# A nanobody against a bacterial ferritin-like protein

One glutamate stands in the middle of this site, on a helix where acidic side chains lie beside exposed leucines. It belongs to the target, a bacterial ferritin-like diiron domain-containing protein.

Target sequence: MNDLRSKLERGWKRLHSVLDPKNQVEKQLLDALQQNYAEEQQVSEVLTKESERIPYAHLRKKLLDIAARERHHAELLAAKIHELGGSLPERATRSHDQREQGNFVTTLDLLELLQEEKEAYVDYLKAAHLAKEAGKTDLTGLLRQIAEEERRHRKELIEVLTKLNPLPTHS

Starting nanobody: QVQLQESGGGLVQAGGSLRLSCAASGNNSGFRRMGWYRQAPGKEREFVAGIVQEYPEYADSVKGRFTISRDNAKNTVYLQMNSLKPEDTAVYYCAARRKLRDPNYWGQGTQVTVSS

Modelled complex:
């Protein structure tokens, strides 16, 4: 009797844990933070690399400043991921395809980044909503603040692209 | 599972035109960037044209002669090549990717030969 009752209680608790909407929200939140972290590192790496191909120092500095802020976002996210008991996702690194060498493709790469920054803004707002549903008020505020910084970074990227259009960065 | 299939290559006289097509199979993944590269014998592969959303970009050597376009409903990118020169002779490769950091998917290549 006690052993059967104990097994049924453990089974009931496990089922409630899996079906609990708050456990689902916290899992989705952790997944979102891990995704945001990986993307911040990716954007920082791409901005740093693309800045090396821009001949104008003030535009290069703008890209590097954005890259530094994206690295800072990644640091903040790493801390929050660890607080939630998660691990950092393995960094996805793409070797630059050597078959693309010898062409100026900077404008297309920055256009891809613009779309990724737009998606990042939306992704941070979704993560903030999950954090609010999980009752994590401080994290909600942080994620909303990061979302606004991503929106600002996108505007800065548009300004860089506008100034590059008449420039000889195209081959 | 994603495959890029190129078509439209061939032999053409200088001054002629060709239209390359590249269809992506393997289902409804939005490719953010699609484009064309080419490789002549003994040379490195070089960028020809690319398109992100509806914004095209061209290598200087083909501006005004080549036009890239895409049909998102068919997951297909096209390269209209006009005023072809012998220097345009190469294997033309289609490339596509979903995100900037993803590896490109590449087609198998299609030969374009422009005779004098």

All structures and binding changes here are a computer's predictions, not laboratory observations. Residues are numbered sequentially along each chain, without an antibody numbering scheme.

The central glutamate is the target's E112, with D109, E116 and E119 along the same helix. Each step makes one replacement in the running best, which is initially the starting nanobody.

## The acidic patch and its rim

Step 1 is R32D, in the binder's CDR1. R32 forms salt bridges with target E116 and E119 and lies against E112 and Q115. Should R32D be considered a predicted gain-of-binding variant?

Result: No, it loses a great deal of predicted binding. The model cannot place the variant reliably. Aspartate removes the salt bridges and probably repels the glutamates.

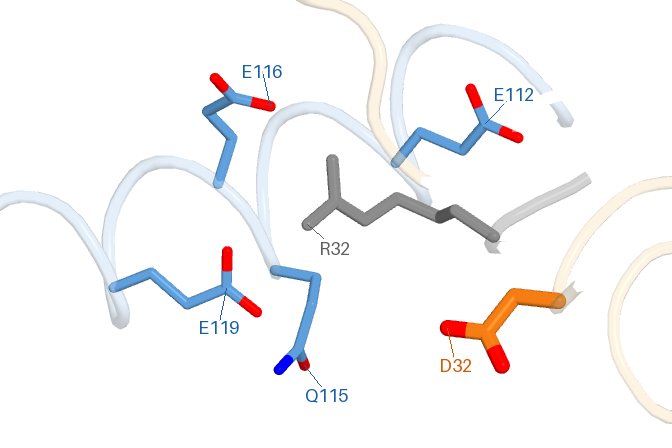
R32D near target E112, Q115, E116 and E119, with the old side chain gray, the new one orange and target residues blue. Only one of the repeated predictions is pictured each time, with dashes for its possible hydrogen bonds; only those that persist from model to model count as bonds in the text.

Step 2 is D102S, in CDR3, where the binder's aspartate only grazes target R94. Relative to the running best, is D102S predicted to bind more tightly or more loosely?

Result: More loosely, and no dependable pose emerges. So faint a contact hardly explains this, though the aspartate may help shape the loop.

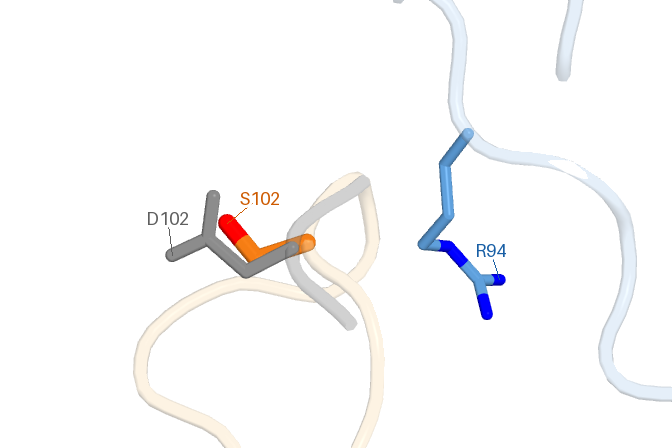
D102S beside target R94, with the variant laid onto the earlier design's pose.

Step 3 is R101Y. The binder's R101, in CDR3, rests against target Q42 without forming a salt bridge. Does predicted binding drop?

Result: No, it climbs, and R101Y joins the running best. The pose shifts, with tyrosine still against Q42. The contacts leave the gain unexplained, but a flat ring may fit this surface better than a flexible, charged chain.

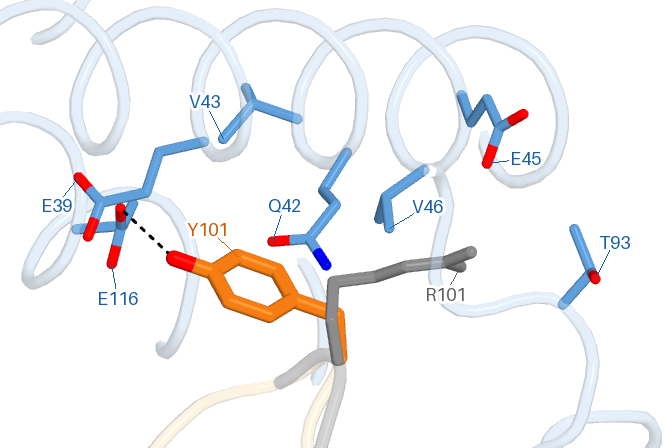
R101Y among target residues including Q42, V43, V46 and E116.

Step 4 is K99R, in CDR3, where the binder's lysine pairs with target E39. Is the K99R version predicted to be a better binder than the running best?

Result: No, it is predicted to be poorer, so K99 stays. Arginine bridges to E39 and E116, while binder R32 stops packing against E116. The bulkier group may crowd its neighbor in this design, outweighing the added salt bridge.

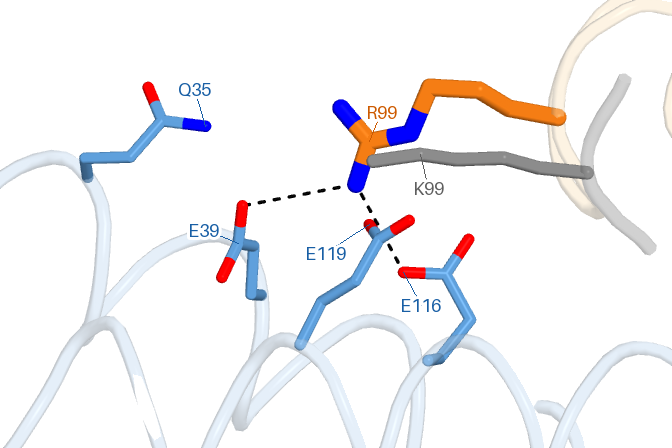
K99R with target Q35, E39, E116 and E119.

Step 5 is R33F, in CDR1. The binder's R33 forms salt bridges with target D109 and E112 and leans on F104, L108 and E112. Is R33F likely to gain or lose affinity?

Result: Likely neither; predicted affinity holds, and R33 is kept. Phenylalanine packs only against L108. Meanwhile, binder K99 gains a salt bridge to E116 and the L100 backbone hydrogen-bonds to E112, which may offset the loss.

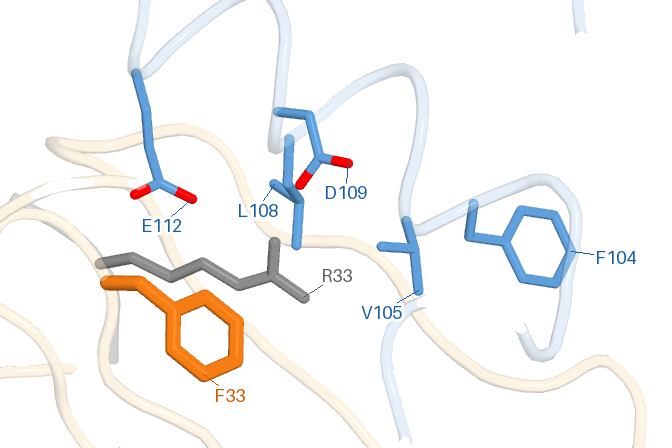
R33F with target F104, V105, L108, D109 and E112.

## CDR3 and CDR2 along the target's helices

Step 6 is L100H, in CDR3. The binder's L100 nestles among target V46, D109, E112 and L113. Should L100H count as a predicted gain of binding?

Result: No, it loses predicted binding. The pose shifts, and histidine reaches Q42, V43 and E116, hydrogen-bonding to the last. However, binder R97 now lies near the like-charged target R94, and binder F47 leaves V105. A polar ring probably suits this partly hydrophobic spot poorly, despite its wider reach.

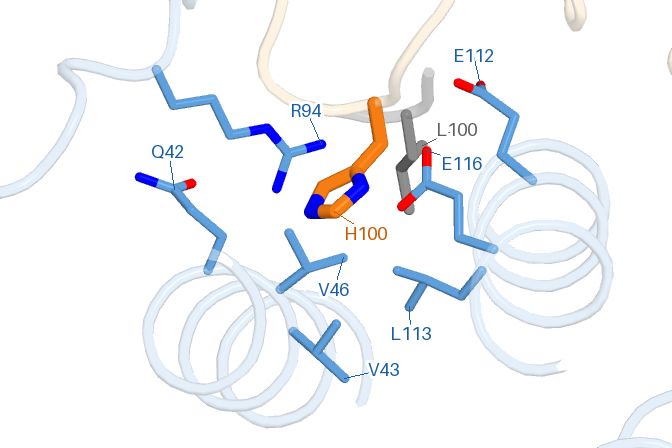
L100H with target Q42, V43, V46, R94, E112, L113 and E116.

Step 7 is N104T, in CDR3. The binder's N104 just brushes D97 and E100 in a target loop. Is N104T predicted to be tighter or looser than the running best?

Result: Neither; predicted affinity is about the same, and N104 stays. Threonine touches and hydrogen-bonds to target E100. Such a bond at the rim may do little more than replace one with water.

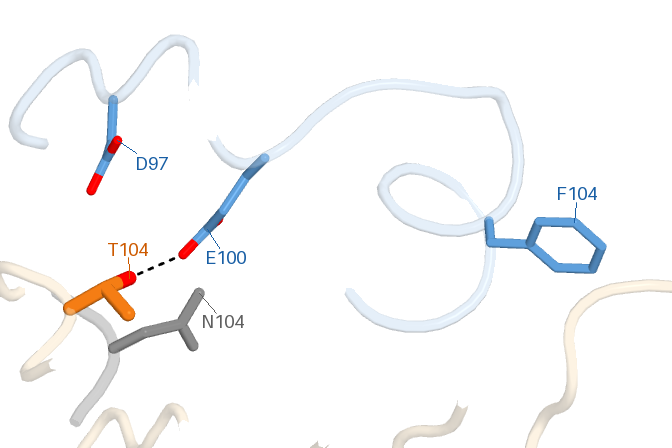
N104T near target D97, E100 and F104.

Step 8 is V52W, in CDR2, where the binder's valine sits against target L111. Does modelled binding drop?

Result: Yes, it drops. Tryptophan touches L111, E112 and Q115, but the pose shifts. Binder R32 loses its packing on Q115 and E116, and framework residue F47 comes away from L108. The large ring seems to push its neighbors off the helix.

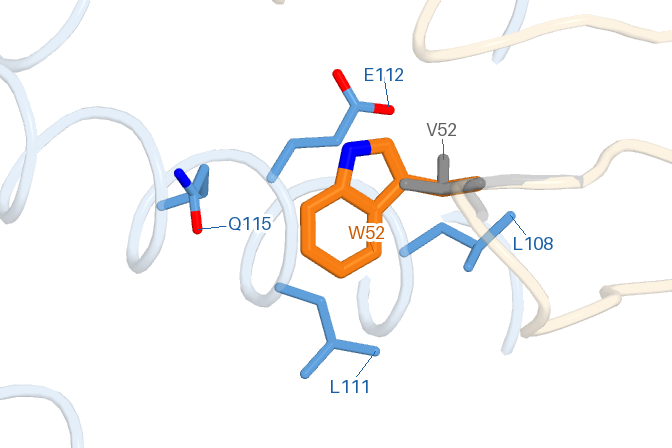
V52W with target L108, L111, E112 and Q115, the old binder laid onto the new pose.

Step 9 is R97L, in CDR3. The binder's R97 forms salt bridges with target D109 and E112 and rests on F104. Is the R97L version expected to bind better than the running best?

Result: No, it is expected to bind far more poorly, and the model finds no convincing placement. Leucine cannot pair with carboxylates. Binder R33 reaches the same acids yet could be replaced, which suggests that R97 is their more important partner.

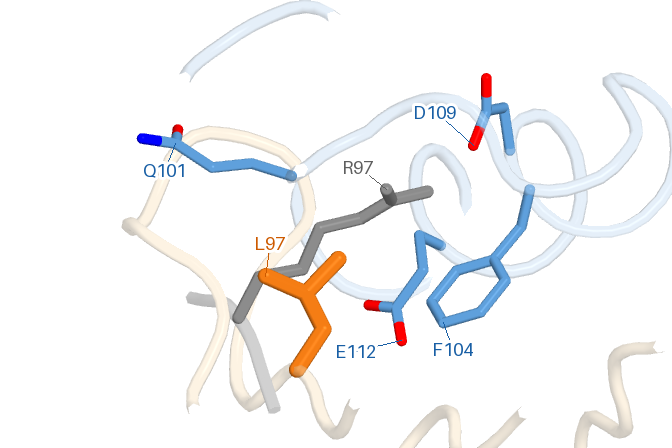
R97L with target Q101, F104, D109 and E112.

## The glutamate row and the target's loop

Step 10 is R32Q. In the running best, binder R32 pairs with target E116 and E119 and lies along Q115 and E116. Is R32Q likely to gain or lose affinity?

Result: It is likely to lose affinity. Glutamine packs against E112 and Q115 in a shifted pose, without salt bridges. Binder K99 also loses E39, and Q53 no longer packs on Q115. Polarity alone apparently cannot stand in for positive charge.

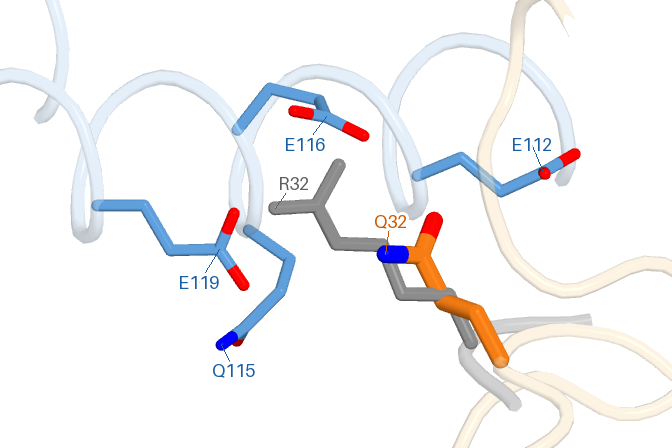
R32Q with target E112, Q115, E116 and E119.

Step 11 is R32F, replacing the same binder arginine that pairs with target E116 and E119. Should R32F be considered a predicted gain-of-binding variant?

Result: No, predicted binding falls. The ring lies on E112 and Q115. Binder Y37 gains contact with target E100, while Q53 loses its packing on Q115. Ring packing seems not to make up for the missing salt bridges.

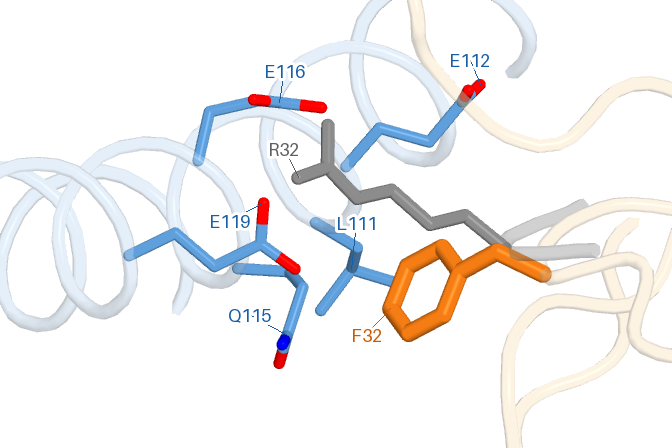
R32F with target L111, E112, Q115, E116 and E119.

Step 12 is E57D, in CDR2. The binder's E57 lies across target V105, T107 and L108. Is E57D predicted to be a tighter or a looser binder?

Result: Looser. Aspartate touches target F104 and L108 and hydrogen-bonds to the V105 backbone, but no longer packs on T107. The charge is unchanged, so glutamate's extra length probably helps it span this largely nonpolar patch.

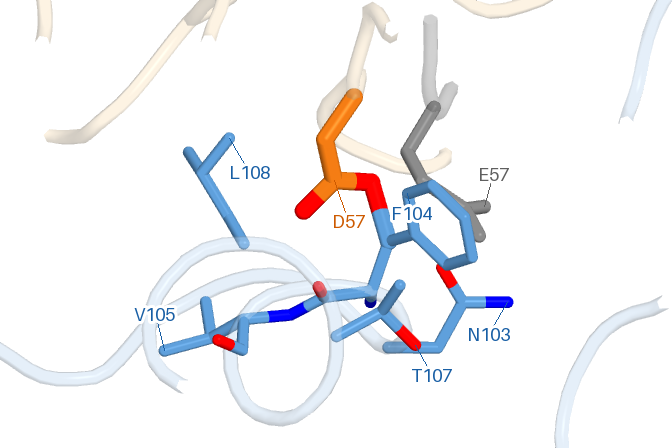
E57D with target N103, F104, V105, T107 and L108.

Step 13 is N104F, replacing the binder asparagine that skims target D97 and E100. Does predicted binding drop?

Result: No, it climbs, and the running best now carries R101Y/N104F. The new ring packs against target N103. Since threonine's hydrogen bond brought no gain, covering the loop with a broad side chain may matter more here than polar pairing.

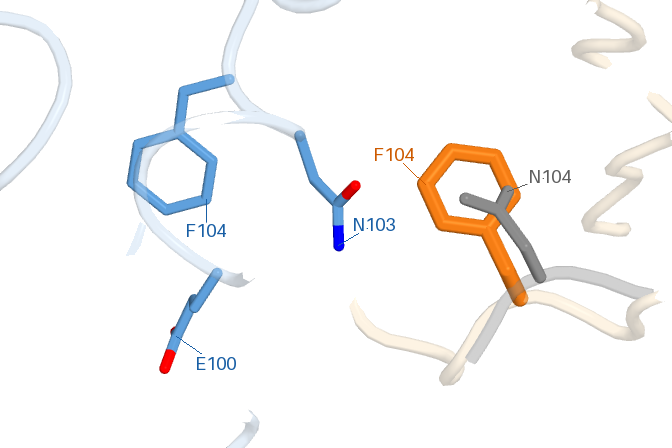
N104F on the binder, near target E100, N103 and F104.

Step 14 is R32E. Binder R32 still bridges to target E116 and E119 and rests on Q115. Is the R32E version predicted to be a better binder than the running best?

Result: No, it is predicted to be far poorer. Glutamate scarcely reaches E112 and Q115. Binder Y101 loses contact with V43 and E116, although Y55 picks up L167. Acidic replacements at position 32 fare worse than neutral ones, suggesting that repulsion adds to the cost of losing arginine.

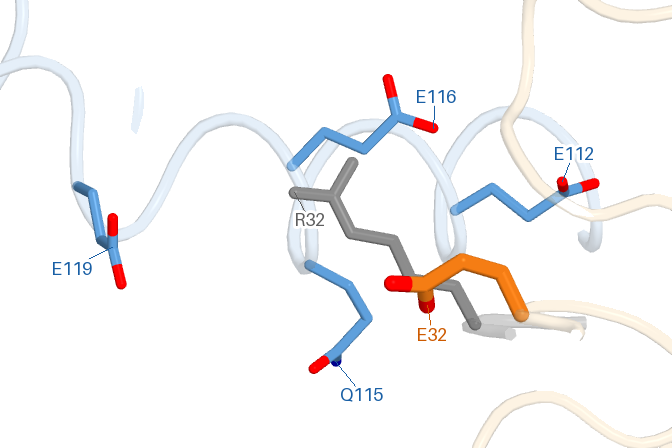
R32E with target E112, Q115, E116 and E119.

## Around the target's leucines

Step 15 is V52Q. The binder's V52 now contacts target L108, L111 and E112. Is V52Q likely to gain or lose affinity?

Result: It is likely to lose much of its affinity, and no trustworthy pose is found. Glutamine is longer than valine and polar, probably a poor match for the leucines. Together with V52W, this points to a need for a small nonpolar side chain.

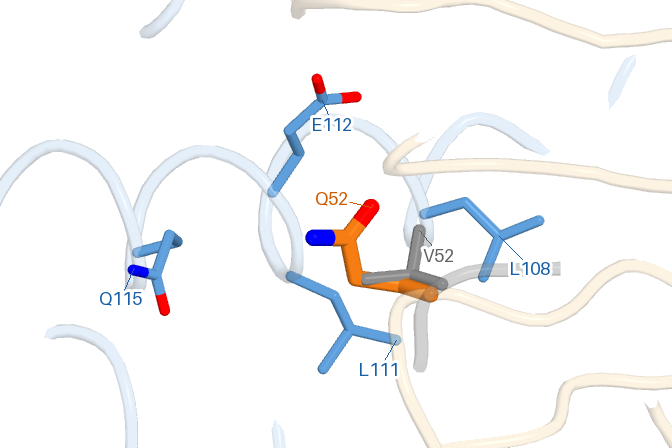
V52Q with target L108, L111, E112 and Q115.

Step 16 is L100V, at the binder leucine lodged among target V46, D109, E112 and L113. Should L100V count as a predicted gain of binding?

Result: Yes, it gains predicted binding and joins the running best. Valine touches the same residues, and binder K99 adds a salt bridge to E116. Unlike histidine, valine stays nonpolar, and its smaller size may let the loop settle more closely.

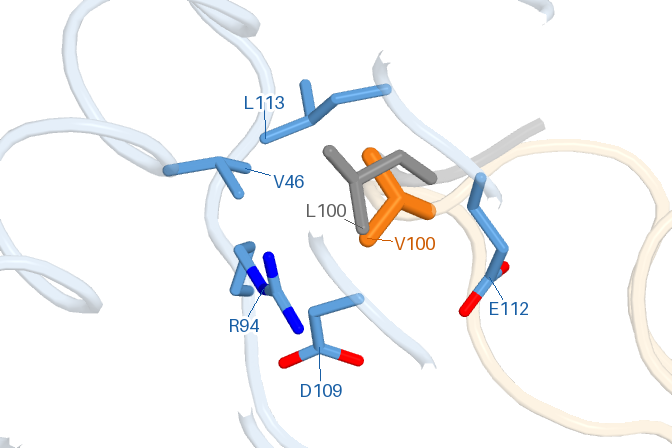
L100V with target V46, R94, D109, E112 and L113.

Step 17 is K99R again, this time with the binder's lysine paired with both target E39 and E116. Is K99R predicted to be tighter or looser than the running best?

Result: Neither; predicted affinity roughly matches, and K99 remains. Arginine keeps the same salt bridges and adds packing on E116. It lowered predicted binding in step 4, so its effect seems to depend on its surroundings, but it helps in neither setting.

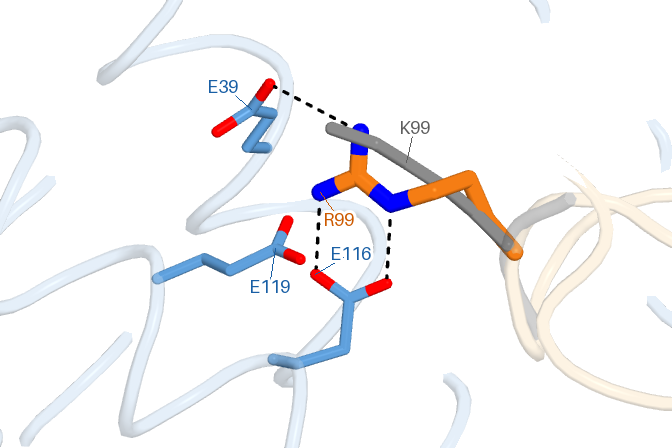
K99R with target E39, E116 and E119.

## The whole interface

The best design overall carries L100V/R101Y/N104F, all in CDR3. It is predicted to bind far better than the starting nanobody, and its interface is modelled with confidence.

Final nanobody: QVQLQESGGGLVQAGGSLRLSCAASGNNSGFRRMGWYRQAPGKEREFVAGIVQEYPEYADSVKGRFTISRDNAKNTVYLQMNSLKPEDTAVYYCAARRKVYDPFYWGQGTQVTVSS

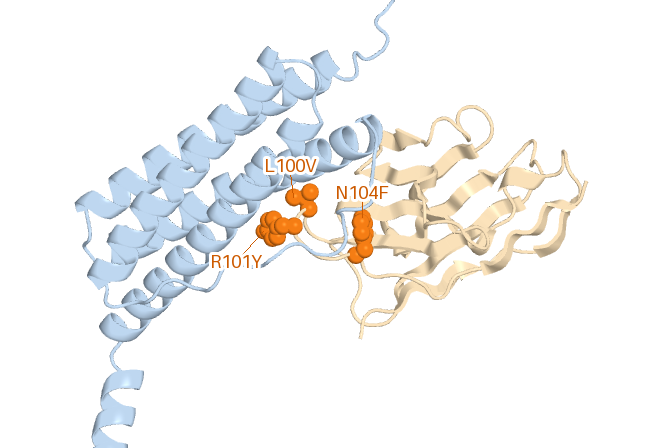
The final complex, with the target pale blue, the binder pale orange and side chains that differ from the start shown as orange spheres.

The predictions favor positive charge facing the target's acidic patch. Binder R32, against E116 and E119, and R97, against D109 and E112, carry the interface. Lysine suffices at position 99 for E39 and E116, while position 33 tolerates phenylalanine.

Between these charges, the predictions favor compact nonpolar side chains: binder V52 against target L111, and V100 against V46 and L113. Toward the edges they favor aromatic rings, with tyrosine at 101 over Q42 and V43 and phenylalanine at 104 by the target's loop. Glutamate is preferred to aspartate at binder position 57, and D102 is worth keeping despite its faint contact.

The predictions argue against removing the charge at binder positions 32 or 97, and especially against an acid at 32. They also disfavor bulky or polar side chains at 52 and 100, even when these reach more of the target.